User: How can a small helical protein grip a site made mostly of loop, where exposed backbone and a few greasy side chains lie between acidic residues? The target is a biotin/lipoyl-containing protein from Methylobacterium, and the binder is an 87-residue minibinder.

Target: MIQINADPDSMPLPASRRPLFERLEAREAAMPDVRVSENLWSTGMLPEGILERWIVQDGARVQAGEAVAAVRIGEALHDIVSPAGGRLEVMACASEVVDPGCIIAEVHA

Starting binder: QSLEDALLDFQEAVLESRLAGDPERARKLRRFIAIKRRIYAENREQLTKAFYVEQFEESARYVRRVFRRPSARIRRKMRAVERLIAQ

Here is the predicted structure of the unmutated complex.
Amino acid sequence: MIQINADPDSMPLPASRRPLFERLEAREAAMPDVRVSENLWSTGMLPEGILERWIVQDGARVQAGEAVAAVRIGEALHDIVSPAGGRLEVMACASEVVDPGCIIAEVHA
Amino acid sequence: QSLEDALLDFQEAVLESRLAGDPERARKLRRFIAIKRRIYAENREQLTKAFYVEQFEESARYVRRVFRRPSARIRRKMRAVERLIAQ
């Protein structure tokens, strides 16, 4: 009987196949940030958005991929998801202007 | 000149004309267009002519809504996009 798939990785890696340098930088971050992705501005003619509302409360425990806020750009409403599990610290207020790539919260593991 | 570049040049010209005299808004415009150029370049193999046509049509509707009479520069860039779409 042969066990050939027991190769313990010393580091858990995300499912992403991003370049190694970028993955190493992500692992060195103190806390994952909840950012409003720049990709939301790949269409349309409006250079900014509005944080329309928070879906979860400040201090709530959240899971990776869970929607935590809604951002409006023009007539489109976009859910912003948490990049990680942990305790959410809200850093931006509802109804405030958001710019591409801005941080609106942090997640504390 | 590619259709992607012509579209982005058109959108930039429209927004520059819209935001004249407001330096803070001009900085946001430059950042916004730079972000689009980067995203389109990074995803070019996945973007189709239909996508660029849709973006052009949205931008043309924006021009009609916000300008009484668009400038000659805007009209030239619009025609450049139209020509590339017709190819």

Advisor: It has to cover the nonpolar patch while offering partners to the charges and backbone. Here the binder's second helix runs along the target's Glu38 to Glu48 stretch, and its first and third helices flank target Met45. Every structure and outcome is computed by a predictive model, not measured. Each round alters the template, meaning the best binder so far.

User: If the template acquires Leu19→Phe, which way does binding move?

Advisor: Downward, the prediction says. Neither side chain at this first-helix position makes steady contact with the target. Binder Tyr40 stops packing against target Ser42, but the contacts offer no clear cause. The template stays.

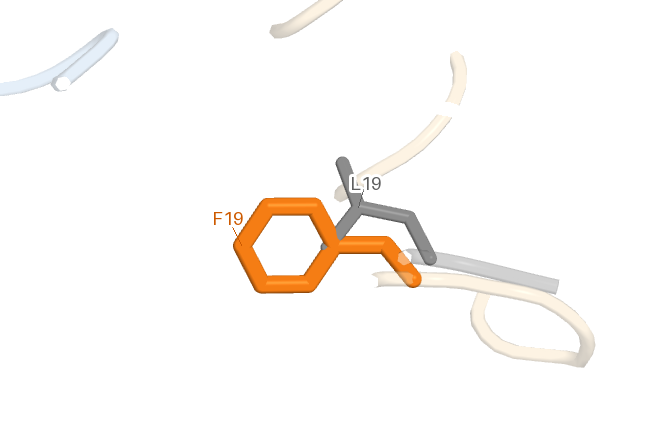
Leu19→Phe, with no target residue near enough to draw; close-ups show old side chains in gray, new ones in orange and target residues in blue. In every panel, a dashed line is a polar contact in that particular model; the text counts only contacts that most of the models share.

User: What does Arg31→His/Lys36→Arg do to target engagement?

Advisor: Probably weakens it greatly, so both are dropped. In the second helix, Arg31 forms a salt bridge with target Glu38 and a hydrogen bond to the backbone of target Pro100; the shorter, mostly neutral histidine holds neither. Arg36 extends lysine's backbone hydrogen bonding from target Gly44 to all of Trp41 through Gly44, but the pose shifts and binder Phe32 leaves target Met45 and Leu46. Extra hydrogen bonds apparently cannot cover those losses.

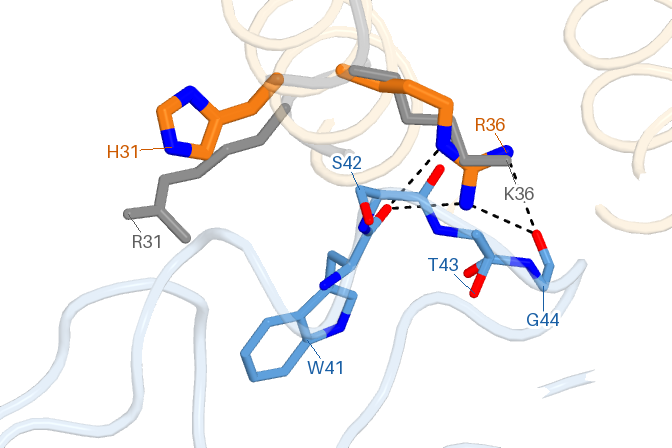
Arg31→His/Lys36→Arg near target Trp41 to Gly44, with the old binder laid onto the new pose.

User: Will the target be bound less tightly after Arg38→Lys/Glu58→Phe?

Advisor: Yes, much less tightly by prediction, with no reliable placement of the binder. Binder Arg38 pairs with target Glu38, and lysine keeps the charge with less reach. Third-helix Glu58 only grazes target Gly44, where a ring might crowd the loop. Either could be responsible, and neither is kept.

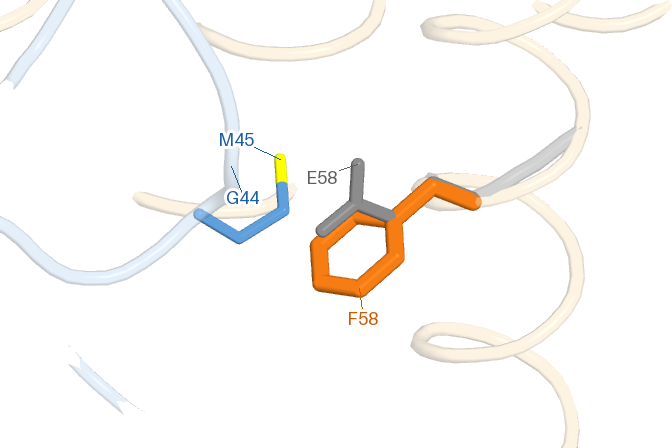
Glu58→Phe near target Gly44 and Met45, with the variant laid onto the earlier pose.

User: Does Tyr62→Phe/Arg64→Glu give better affinity than the template has?

Advisor: Yes, better predicted affinity, and this becomes the template. Both are in the third helix. Phe62 packs against target Met45 as tyrosine does, while position 64 has no stable contact either way. Shedding a hydroxyl beside methionine is chemically reasonable, but the credit cannot be divided. Binder Tyr40 again loses its packing on target Ser42, so that contact seems dispensable.

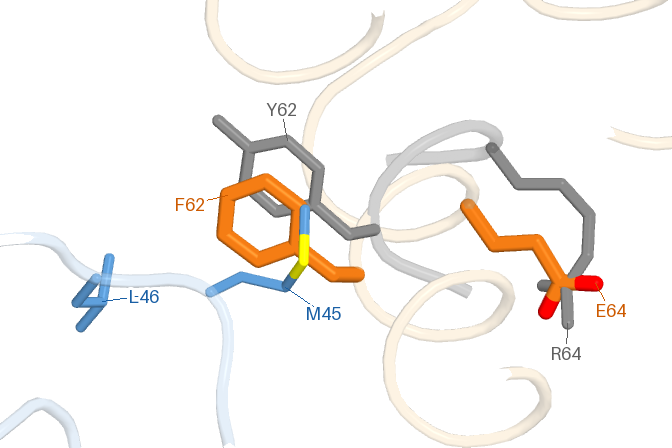
Tyr62→Phe/Arg64→Glu, with target Met45 and Leu46.

User: If we make Leu15→His/Lys36→Met, do we lose affinity?

Advisor: Yes, predicted affinity falls sharply, and the model cannot settle on a pose. First-helix Leu15 covers target Met45, a job less suited to polar histidine. Lys36 lies along target Ser42 and Thr43 and donates a hydrogen bond to the Gly44 backbone, which methionine's side chain cannot do. The template stands.

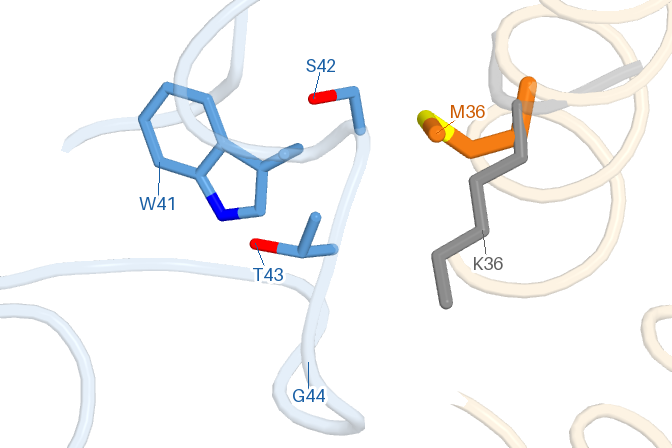
Lys36→Met near target Trp41 to Gly44, with the variant laid onto the earlier pose.

User: Suppose the template takes Phe51→Leu/Glu58→Thr. Where does binding go?

Advisor: Most likely far downward, with no trustworthy pose, so the pair is discarded. Third-helix Phe51 rests on target Thr43, and leucine offers less surface. Threonine at 58, beside target Gly44, is also a poorer helix former than glutamate. Both may contribute.

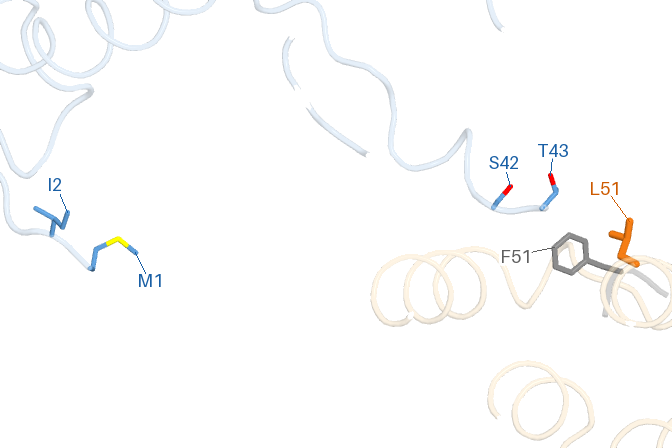
Phe51→Leu, with target Met1, Ile2, Ser42 and Thr43.

User: Predict the consequence of Tyr40→Gln/Glu54→Phe.

Advisor: Probably far weaker engagement, with the docking left uncertain. Second-helix Tyr40 hydrogen-bonds to the backbone of target Ser42, and glutamine, though polar, may fall short of it. Glu54 has no lasting target contact, but its replacement could matter too. Neither carries forward.

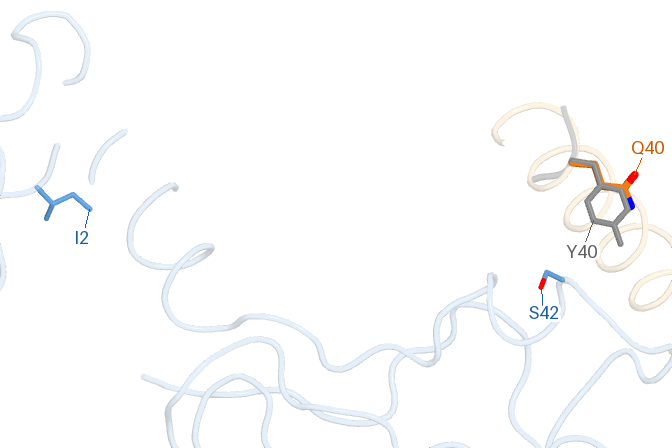
Tyr40→Gln, with target Ile2 and Ser42.

User: Is the target held less tightly after Gln55→Thr?

Advisor: Yes, less tightly in the model, so Gln55 stays. Both residues pack against target Thr43 from the third helix, but the pose moves. Binder Lys36 trades its packing on target Ser42 and Thr43 for more backbone hydrogen bonds, and binder Arg31 loses its bridge to target Glu38. The short, branched threonine may seat the binder differently.

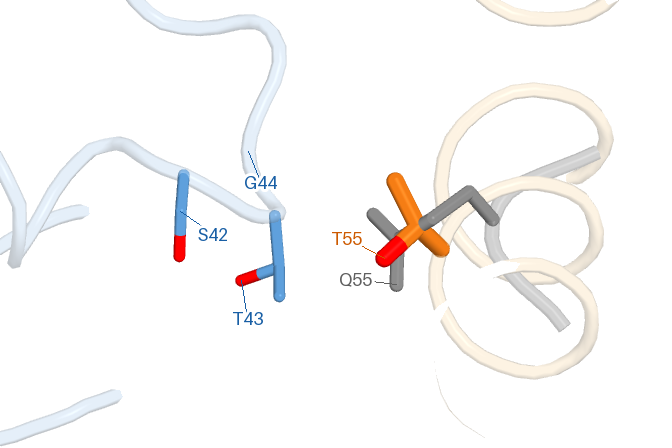
Gln55→Thr, with target Ser42, Thr43 and Gly44.

User: Does Lys36→Thr/Leu47→Trp improve affinity?

Advisor: No, expected affinity is much poorer, and no convincing complex emerges. Threonine probably cannot reproduce lysine's long reach across target Ser42 to Gly44. Leu47 sits in a binder loop without steady target contact, though a bulky tryptophan could disturb that loop. The template is unchanged.

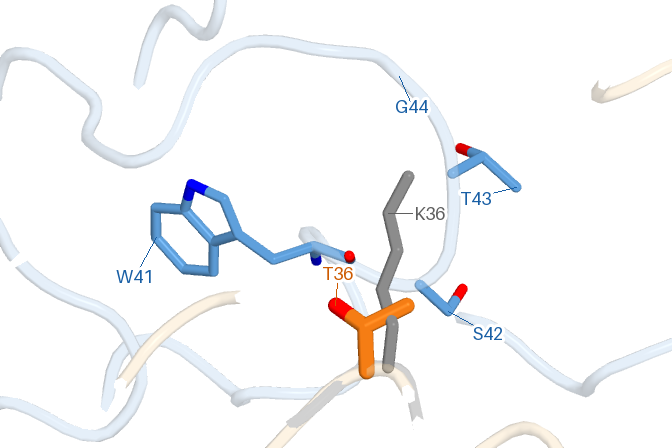
Lys36→Thr near target Trp41 to Gly44, with the variant laid onto the earlier pose.

User: Do we lose affinity with Tyr40→Phe?

Advisor: Yes, a great deal by prediction, so tyrosine remains. Only a hydroxyl is removed, yet the hydrogen bond to the target's Ser42 backbone disappears and the ring barely brushes that residue. This points to a precisely placed hydroxyl, which also fits the glutamine result.

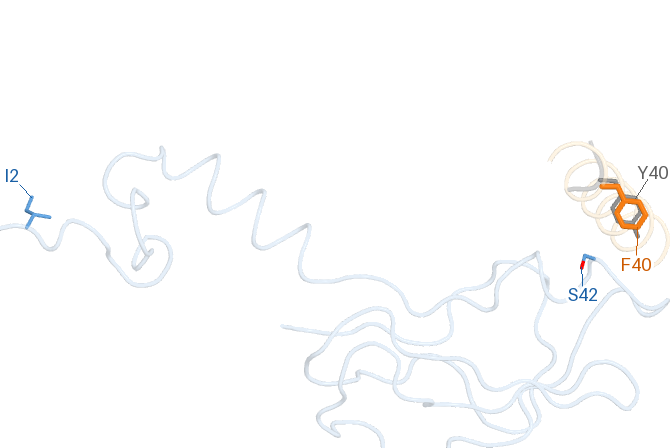
Tyr40→Phe, with target Ile2 and Ser42.

User: Which way would binding move with Arg31→Lys/Arg38→Gln?

Advisor: Steeply downward, most likely, and the binder has no dependable placement. Both arginines bridge to target Glu38. Lysine lacks the broad guanidinium group that can engage an acid and a backbone carbonyl together, and glutamine has no charge. Both arginines stay.

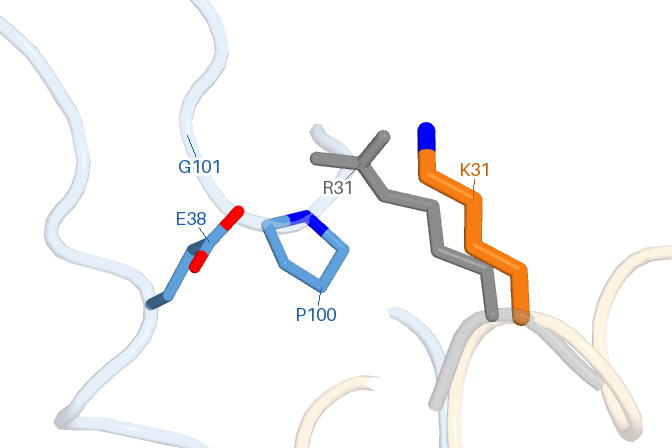
Arg31→Lys, with target Glu38, Pro100 and Gly101.

User: What follows for engagement from Gln11→Leu/Arg38→Tyr?

Advisor: Probably a large weakening, without a credible pose, so neither is adopted. First-helix Gln11 packs against target Met45, where leucine looks plausible, but tyrosine cannot replace the salt bridge to target Glu38. Every replacement of binder Arg38 so far fares badly, though always alongside another change.

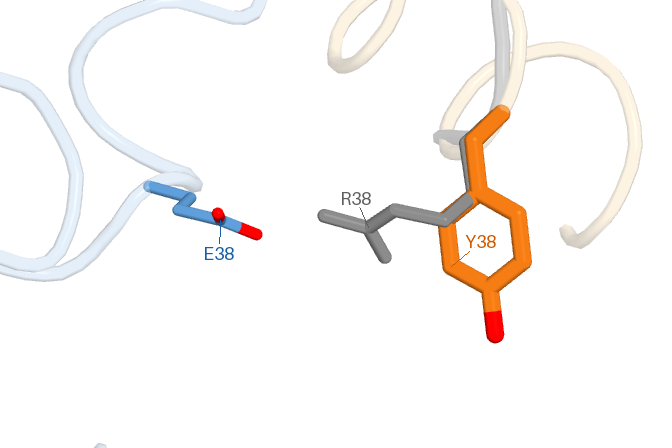
Arg38→Tyr near target Glu38, with the variant laid onto the earlier pose.

User: Will Phe32→Arg/Lys36→Ser loosen the grip?

Advisor: Yes, the predicted grip is far looser and its geometry unresolved. Second-helix Phe32 nestles among target Trp41, Met45, Leu46 and Pro47, so arginine would put a charge in a greasy patch. Serine is probably too short for lysine's contacts. The template holds.

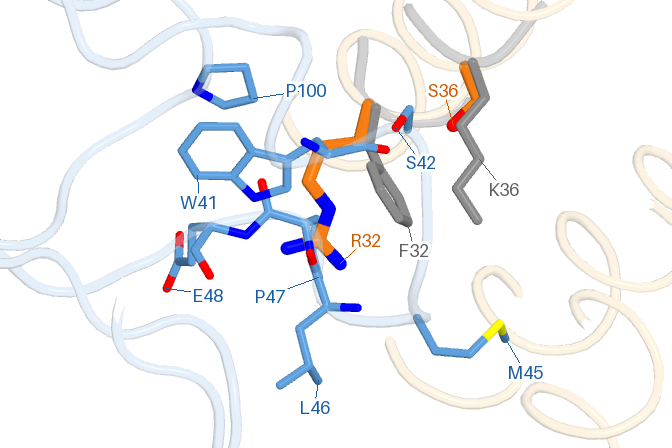
Phe32→Arg/Lys36→Ser near target Trp41, Met45, Leu46 and Pro47, with the variant laid onto the earlier pose.

User: Does Leu19→Phe/Ile85→Val offer better affinity?

Advisor: Yes, better computed affinity, making this the new template. Neither position 19 nor fourth-helix position 85 touches the target steadily, before or after, although binder Arg25 gains a salt bridge to target Glu48. Phe19 alone is unfavorable in the starting binder, so Val85 or the altered background may matter; the contacts do not say which.

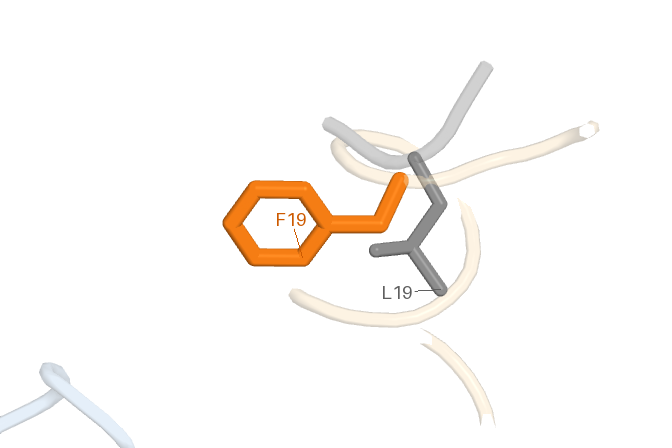
Leu19→Phe, with no target residue close enough to draw.

User: If we make Leu29→Ala, does affinity fall?

Advisor: No, it is predicted to rise, and Ala29 joins the template. Both side chains merely skim target Pro47 from the second helix. Alanine favors helices and frees some room, and binder Phe19 now packs against that proline, but the connection is only an inference.

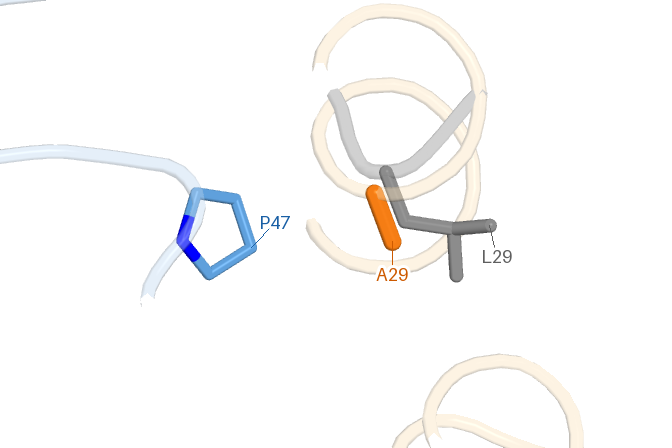
Leu29→Ala, with target Pro47.

User: And if the template acquires Phe19→Leu/Phe62→Tyr?

Advisor: Predicted binding stays about flat, so the template keeps both phenylalanines. Leu19 gives up the contact with target Pro47, while Tyr62 still packs against target Met45. Unless their effects cancel, neither of these returns to the starting residue matters much here.

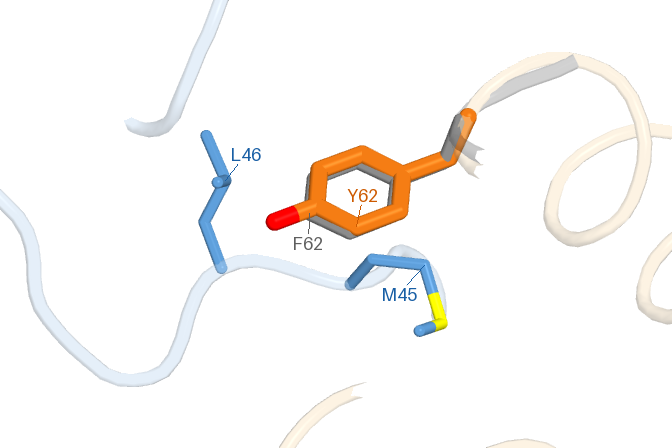
Phe62→Tyr, with target Met45 and Leu46.

User: How does engagement respond to Phe19→Ala/Lys28→Met?

Advisor: It probably weakens, and the pair is set aside. Ala19 does not reach target Pro47. Second-helix Met28 packs there, but forfeits lysine's salt bridges to target Glu48 and Asp99. The pose shifts, and binder Arg18 finds target Glu48 while binder Arg31 loses target Glu38. Since the previous round tolerates losing Phe19's contact, the missing charge is the likelier cause.

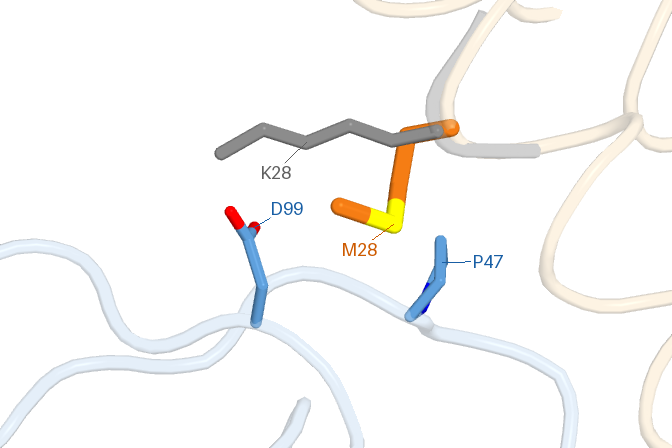
Lys28→Met near target Pro47 and Asp99, with the old binder laid onto the new pose.

User: Which design comes out best overall?

Advisor: The one carrying Leu19→Phe/Leu29→Ala/Tyr62→Phe/Arg64→Glu/Ile85→Val. It is predicted to bind far better than the start, with a confidently modelled interface.

Final binder: QSLEDALLDFQEAVLESRFAGDPERARKARRFIAIKRRIYAENREQLTKAFYVEQFEESARFVERVFRRPSARIRRKMRAVERLVAQ

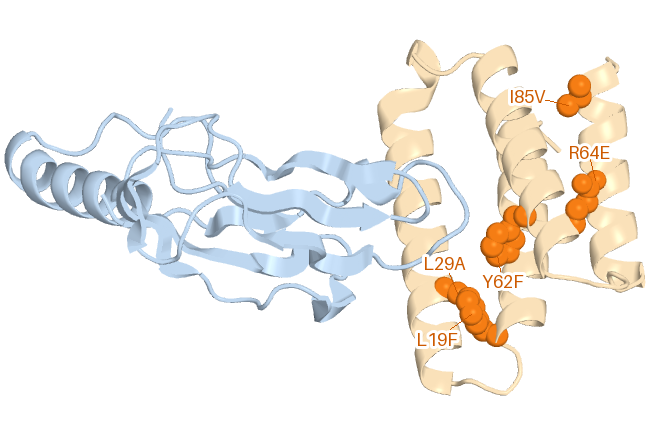
The final complex, with the target in pale blue, the binder in pale orange and side chains that differ from the start as orange spheres.

User: So what does this target want from a binder?

Advisor: The predictions favor a nonpolar center bordered by long, basic side chains. Binder Phe32 fills the patch at target Trp41, Met45, Leu46 and Pro47, while binder Gln11, Val14, Leu15 and either aromatic residue at 62 surround Met45. Binder Arg31 and Arg38 meet target Glu38, and binder Lys28 meets target Glu48 and Asp99. Along the target's Ser42 to Gly44 loop, the favored binder residues are Lys36 and Tyr40 for backbone hydrogen bonds, with Phe51 and Gln55 against Thr43.

The predictions argue against removing the Tyr40 hydroxyl or swapping Gln55 for threonine. Less certainly, because those changes come in pairs, they disfavor shortening or neutralizing the basic residues and putting polar groups at binder positions 15 and 32. The predicted gains all retain these contacts and come from around them, with a small residue at binder position 29 the only one shown in isolation.